The starting design is an antibody Fv set against a largely helical face of an SOS-response transcriptional repressor. All structures and outcomes here are computed predictions of the interface, not measurements.

Target: MPYLNLKGEMAKRNVHIEDISKLLDLHRNSVANKINGKSSFSISEAFKIRNAFFAGEDIEYLFKKE

Starting design: VH: QVQLQQSGPGLVKPSQTLSLTCAISGDSVSAIKRVWNWIRQSPSRGLEWLGRILYFSHFFNDYALSVKSRITINPDTSKNQFSLQLNSVTPEDTAVYYCARDLNAEIIVFGIWGQGTLVTVSS VL: DIQMTQSPSSLSASVGDRVTITCRASQTIYDELAWYQQKPGKAPKLLIYAASTLQSGVPSRFSGSGSGTDFTLTISSLQPEDFATYYCQQWNLWPTFGQGTKVEIK

The predicted pose of the binder on its target:
Amino acid sequence: MPYLNLKGEMAKRNVHIEDISKLLDLHRNSVANKINGKSSFSISEAFKIRNAFFAGEDIEYLFKKE
Amino acid sequence: QVQLQQSGPGLVKPSQTLSLTCAISGDSVSAIKRVWNWIRQSPSRGLEWLGRILYFSHFFNDYALSVKSRITINPDTSKNQFSLQLNSVTPEDTAVYYCARDLNAEIIVFGIWGQGTLVTVSS
Amino acid sequence: DIQMTQSPSSLSASVGDRVTITCRASQTIYDELAWYQQKPGKAPKLLIYAASTLQSGVPSRFSGSGSGTDFTLTISSLQPEDFATYYCQQWNLWPTFGQGTKVEIK
Repeated sequence: MPYLNLKGEMAKRNVHIEDISKLLDLHRNSVANKINGKSSFSISEAFKIRNAFFAGEDIEYLFKKE
Repeated sequence: QVQLQQSGPGLVKPSQTLSLTCAISGDSVSAIKRVWNWIRQSPSRGLEWLGRILYFSHFFNDYALSVKSRITINPDTSKNQFSLQLNSVTPEDTAVYYCARDLNAEIIVFGIWGQGTLVTVSS
Repeated sequence: DIQMTQSPSSLSASVGDRVTITCRASQTIYDELAWYQQKPGKAPKLLIYAASTLQSGVPSRFSGSGSGTDFTLTISSLQPEDFATYYCQQWNLWPTFGQGTKVEIK
């Protein structure tokens, strides 16, 4: 299942897949697969994303899968 | 190697705007994975994070809730600087103001600090 | 916001003493804690991050421990240059700092 809260917060903040790709040093396709639930973000990756782009947001909220 | 040099007036009258500038050498304000902050320190409140900017596809801003209605942090890429503007100041905004760079973009920890600028808000 | 409470507010110790400073968070911050040293008239200096990781160039007599809500900074053998105020800071949410612990040399 996709990370729906993360996708919503990305839209609100104008955060693009390429921003996350640059942050994590991952290919755009790998990031897209993780966001859409075809693979998972690691705990370390989740904290990096939160700290860079969504500081102050709850990590469990952002990376809730449903 | 990387150095942050602050400038700006040390005295500001109540209701006016506090303006400070942080000049960067040895790095770039628009370098990816760099996070640029303003932090202040006063006897009554201690150390207080105010806000930050960082660049990826564009500049992102984050501001502390306590000052969000009054603060602006802007980059100046041509001068390799970033600024703090704090509107409608009161004597409670009297503090030493620091600019700082995060240790890295992955954690919010301040590895490099400017020299500090005492700003007094007084009639 | 997460409140950070340091203890003690101040202490006096002799050169060579083992000094321990504690920091308590109002909620779990996991290991997301940093320690800073500040000398009068100067900016804070990062000592430790991620609770226990020593920043490059920091003497090995400094160490950090803890997780969750309770954290400790230890100076194994106090030196004259360690006279300063020490601050903890969390980054689990928006960064907040403890109120500081002043270390005075006898």

Numbering runs sequentially along each chain, without an antibody numbering scheme.

CDR-H2 supplies much of the interface. Heavy-chain F56 and F60 cover a target patch formed by V15, D19, K22, L23 and F53, while heavy-chain R52 hydrogen-bonds to the target backbone at N51 and A52. Heavy-chain K33, D62 and E106 form salt bridges with target D25, R13 and K48, respectively. Light-chain E32 and N92 meet target R50, and light-chain W94 rests on target A55 and G56.

## Heavy-chain K33E

Once K33E is made, the binder is predicted to grip the target more loosely than the starting design does. The lysine packs against target L23, hydrogen-bonds to its backbone and pairs with D25. The glutamate variant has no reliable pose, but putting a negative charge beside D25 probably turns attraction into repulsion.

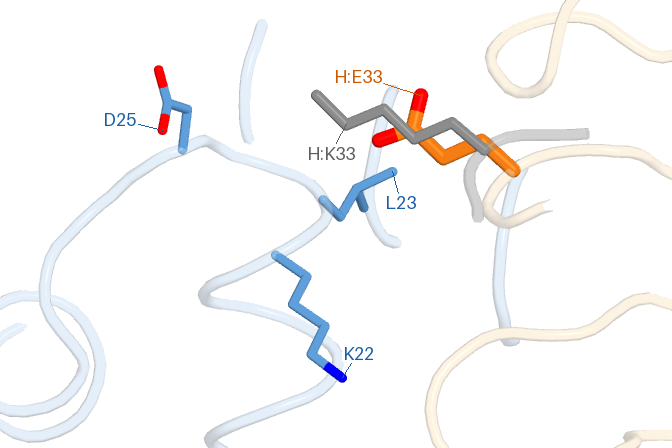
Heavy-chain K33E near target K22, L23 and D25, with the old side chain gray, the new one orange and target residues blue. Each close-up shows one of several predicted models, with close polar atoms joined by dashes; the text goes by what most predictions agree on, which may be fewer bonds.

## Heavy-chain F56W

Set against the running best, still the starting design, the F56W variant is a much weaker predicted binder. The phenylalanine lies among target D19, K22, L23 and F53. With tryptophan the complex cannot be placed with confidence, suggesting that the larger ring does not fit.

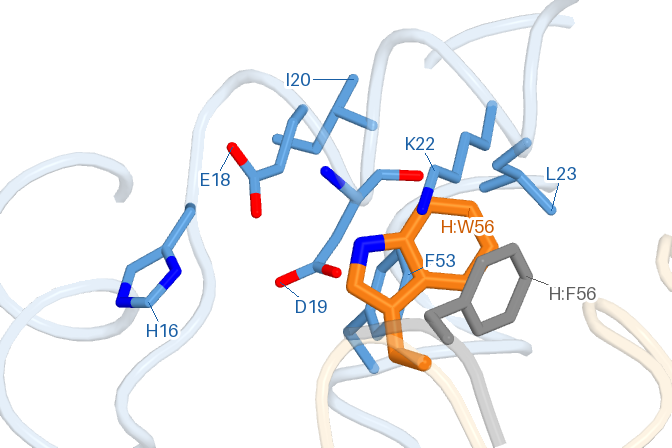
Heavy-chain F56W, laid onto the earlier pose, near target D19, K22, L23 and F53.

## Heavy-chain S57L

Computed binding strength for S57L seems lower than for the running best. Serine hydrogen-bonds to target D19 through both side chain and backbone. Leucine keeps only the backbone bond and packs against target H16 and D19, while light-chain Y30 gains contact with target F47. The added packing apparently cannot replace a hydroxyl beside the acidic D19.

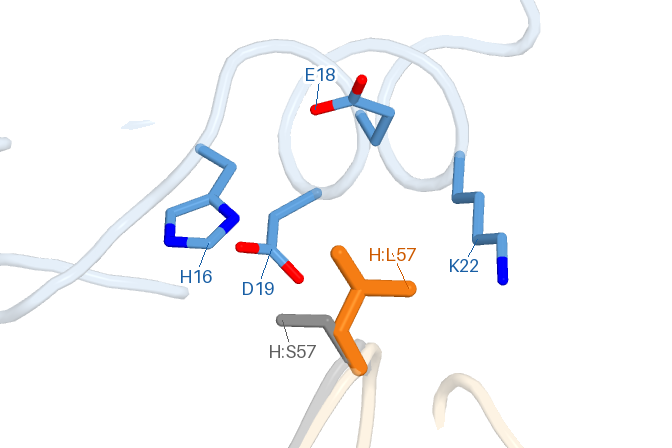
Heavy-chain S57L beside target H16, E18 and D19.

## Heavy-chain L54F+F56W

The predictions make L54F+F56W a large loss for binding. The original leucine rests on target A52, near the patch covered by heavy-chain F56, and the variant yields no dependable pose. F56W alone already causes a large predicted loss, so this candidate says little about L54F.

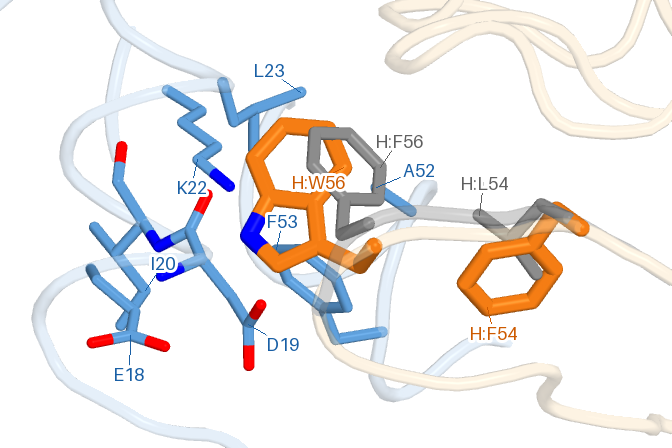
Heavy-chain L54F+F56W, laid onto the earlier pose, near target D19, L23, A52 and F53.

## Heavy-chain F60S + light-chain L93Q

If we introduce F60S+L93Q, we can expect looser binding. Heavy-chain F60 covers target V15, D19 and F53, whereas light-chain L93 only grazes target R50 and G56. Losing the aromatic cover is a plausible cause, but the variant's pose is uncertain and the two effects cannot be separated.

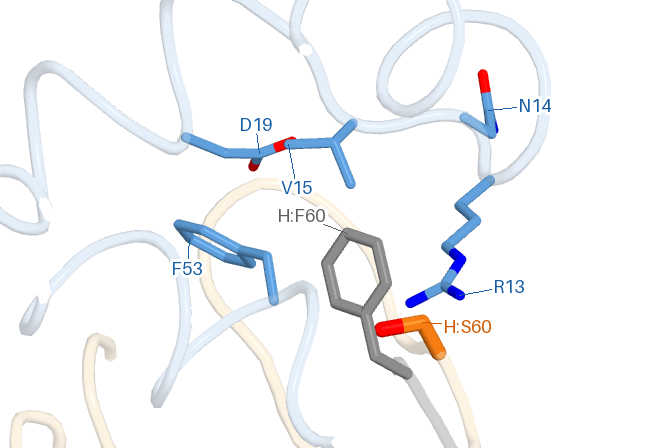
Heavy-chain F60S near target V15, D19 and F53.

## Light-chain L93G

With L93G, the binder is predicted to grip the target far more tightly than the running best does. Leucine only brushes target R50 and G56, and glycine makes no lasting contact, so the contacts do not explain the gain. Glycine may let CDR-L3 settle more comfortably between its two contact residues, light-chain N92 and W94. This candidate becomes the running best.

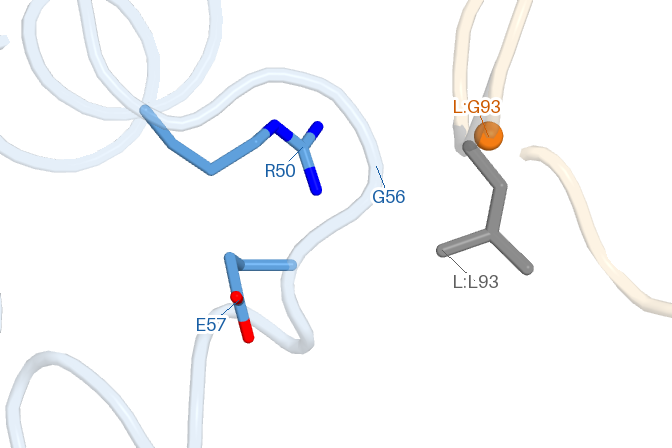
Light-chain L93G near target R50, G56 and E57.

## Heavy-chain L54F + light-chain E32M

The L54F+E32M variant is a stronger predicted binder than the running best. Heavy-chain position 54 trades a glancing contact with target A52 for packing on F53. Light-chain M32 stays against target F47 but gives up the glutamate's salt bridge with R50. Light-chain N92 now bonds to R50 through its side chain instead of its backbone, and heavy-chain E106 loses its salt bridge with target K48.

Nonpolar contact with the two target rings may outweigh the lost charge pairs, though neither substitution can be credited alone. Both are carried forward.

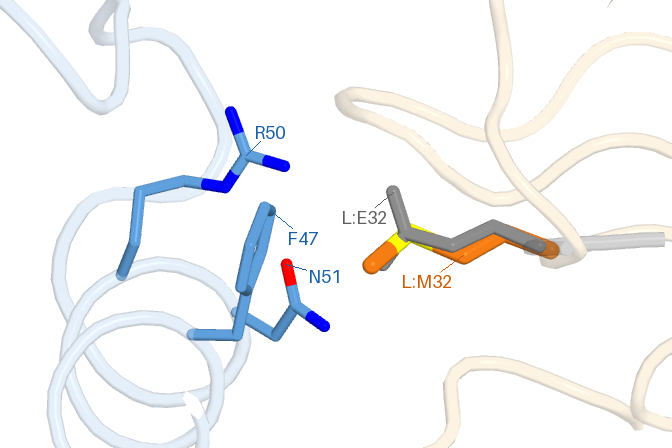
Light-chain E32M beside target F47, R50 and N51.

## Heavy-chain F56Y+F60N

Modelled binding strength for F56Y+F60N falls far below that of the running best. Tyrosine keeps contact with target D19 and F53 but loses K22 and L23. Asparagine barely reaches target R13, where phenylalanine covered R13, V15 and F53. Heavy-chain E106 regains its salt bridge with target K48, but this seems little compensation for uncovering the hydrophobic patch.

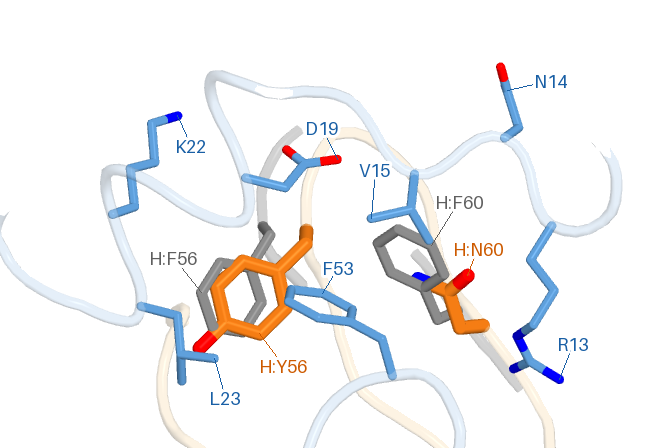
Heavy-chain F56Y+F60N near target R13, V15, D19, L23 and F53.

## Heavy-chain G111A

By the predictions, G111A is a non-event for binding. Neither glycine nor alanine at this CDR-H3 position makes steady contact with the target, so the extra methyl group presumably has little to affect. The running best keeps glycine.

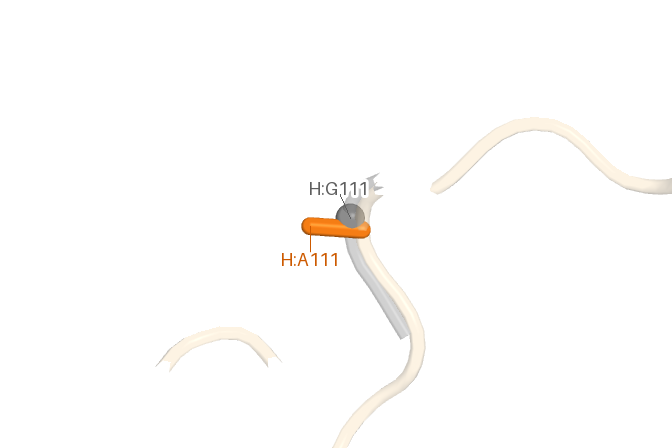
Heavy-chain G111A, with no target residue close enough to be drawn.

## Heavy-chain S57T+E106H

Introducing S57T+E106H is expected to give tighter binding. Threonine retains both hydrogen bonds to target D19, adds one to H16 and packs against E18 and D19. Unlike the leucine tried earlier, it adds bulk while keeping the hydroxyl. Histidine preserves the glutamate's packing on target K48 and backbone bond to N51, and heavy-chain F60 picks up contact with target D19.

The new contacts cluster around threonine, but its share of the gain is not isolated. Both substitutions join the running best.

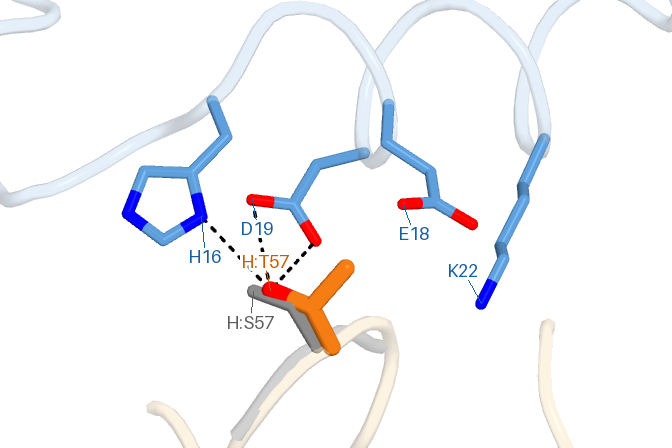
Heavy-chain S57T beside target H16, E18 and D19.

## Heavy-chain H58T+A105F

Once H58T+A105F is made, the modelled grip is far looser than that of the running best. Histidine lies against target N14 and hydrogen-bonds to its backbone, while threonine loses steady contact altogether. At position 105, alanine lightly touches target L23, N51 and A52, and phenylalanine packs on L23 alone. The lost bond, crowding by the new ring, or both could be responsible.

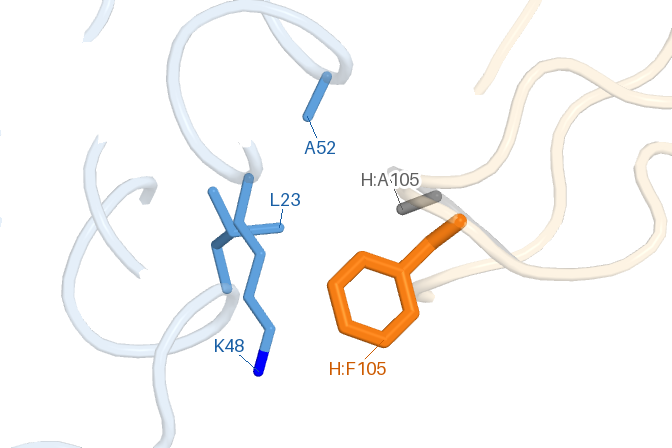
Heavy-chain A105F near target L23, K48 and A52.

## Heavy-chain R52A+H106P

Against the running best, R52A+H106P is a much weaker predicted binder. Alanine cannot make the arginine's hydrogen bonds to the target backbone at N51 and A52. Proline packs on those two residues but loses the histidine's contact with K48 and its backbone bond to N51. Heavy-chain K33 also loses its salt bridge with target D25. Stripping hydrogen bonds from this helix end probably matters, though the substitutions' shares are unknown.

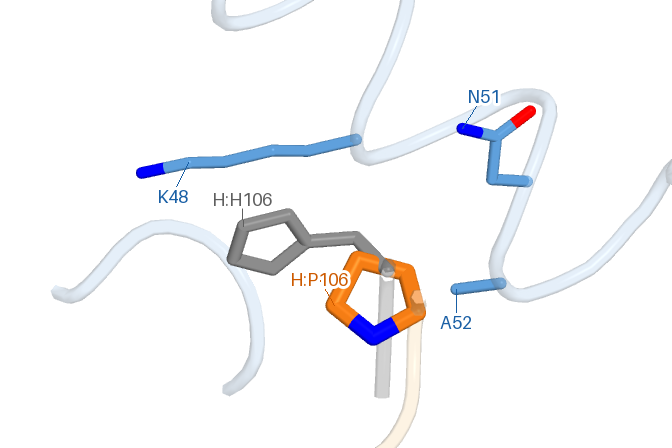
Heavy-chain H106P beside target K48, N51 and A52.

## Light-chain N92E

Predicted binding strength for N92E is far lower than for the running best. Asparagine hydrogen-bonds to target R50, and glutamate replaces this with a salt bridge and a backbone bond. These contacts look favorable and do not explain the loss. One possibility is that removing water from the charged group costs more than the pairing returns.

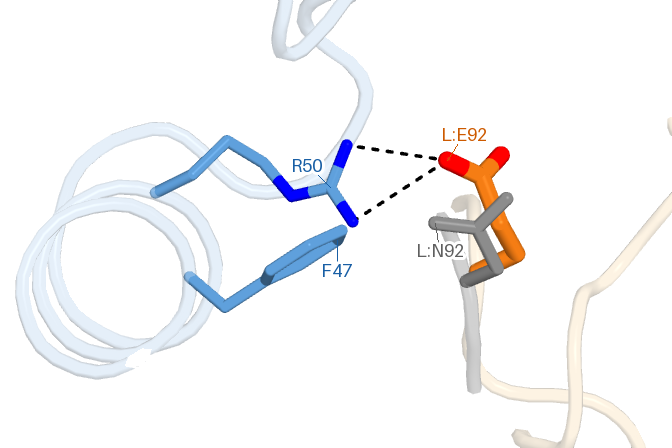
Light-chain N92E beside target F47 and R50.

## Heavy-chain R52L+I108L

As modelled, R52L+I108L is a large loss for binding. The substitutions remove the arginine that bonds to the target backbone at N51 and A52, and reshape the side chain that packs on N51. No trustworthy pose emerges, and this candidate alone cannot show which change matters more.

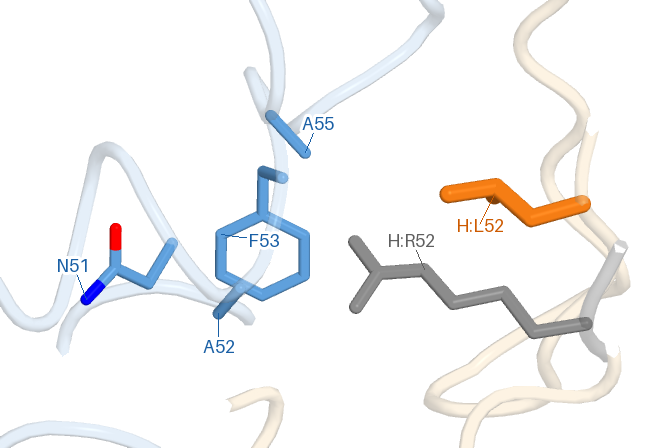
Heavy-chain R52L near target N51, A52, F53 and A55.

## Heavy-chain R52L

With R52L alone, we can expect much looser binding. The pose is again uncertain, and the substitution is enough to cause a large predicted loss without I108L. Arginine sits near the like charge of target R13, yet its hydrogen bonds to N51 and A52 apparently outweigh that repulsion. Neither leucine nor alanine can donate such bonds from its side chain.

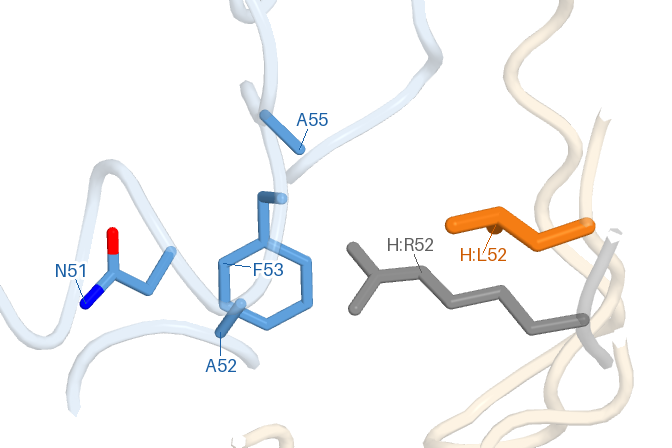
Heavy-chain R52L beside target N51, A52 and F53.

## The best design and what the target wants

The best design carries heavy-chain L54F+S57T+E106H and light-chain E32M+L93G. It is predicted to bind far more strongly than the starting design, with a confidently modelled interface.

Final design: VH: QVQLQQSGPGLVKPSQTLSLTCAISGDSVSAIKRVWNWIRQSPSRGLEWLGRIFYFTHFFNDYALSVKSRITINPDTSKNQFSLQLNSVTPEDTAVYYCARDLNAHIIVFGIWGQGTLVTVSS VL: DIQMTQSPSSLSASVGDRVTITCRASQTIYDMLAWYQQKPGKAPKLLIYAASTLQSGVPSRFSGSGSGTDFTLTISSLQPEDFATYYCQQWNGWPTFGQGTKVEIK

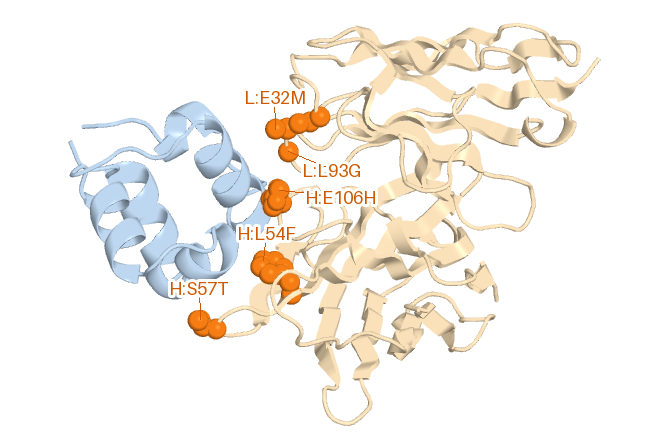
The whole final complex, with the target pale blue, the binder pale orange and side chains that differ from the start as orange spheres.

The predictions favor phenylalanine at heavy-chain 56 and 60 over the target's V15, L23 and F53 patch, with polar partners around it. These are heavy-chain R52 for the backbone at target N51 and A52, heavy-chain K33 for target D25, and a small hydroxyl side chain at heavy-chain 57 for target D19. On the light chain, they favor neutral N92 against target R50, followed by glycine at 93. Heavy-chain F54, T57 and H106 and light-chain M32 are supported only in pairs, and the evidence for keeping heavy-chain H58 and F60 also comes from paired substitutions.

The predictions argue against tryptophan at heavy-chain 56, leucine at heavy-chain 52 or 57, and glutamate at heavy-chain 33 or light-chain 92. On this surface, an extra salt bridge is not enough to promise tighter predicted binding.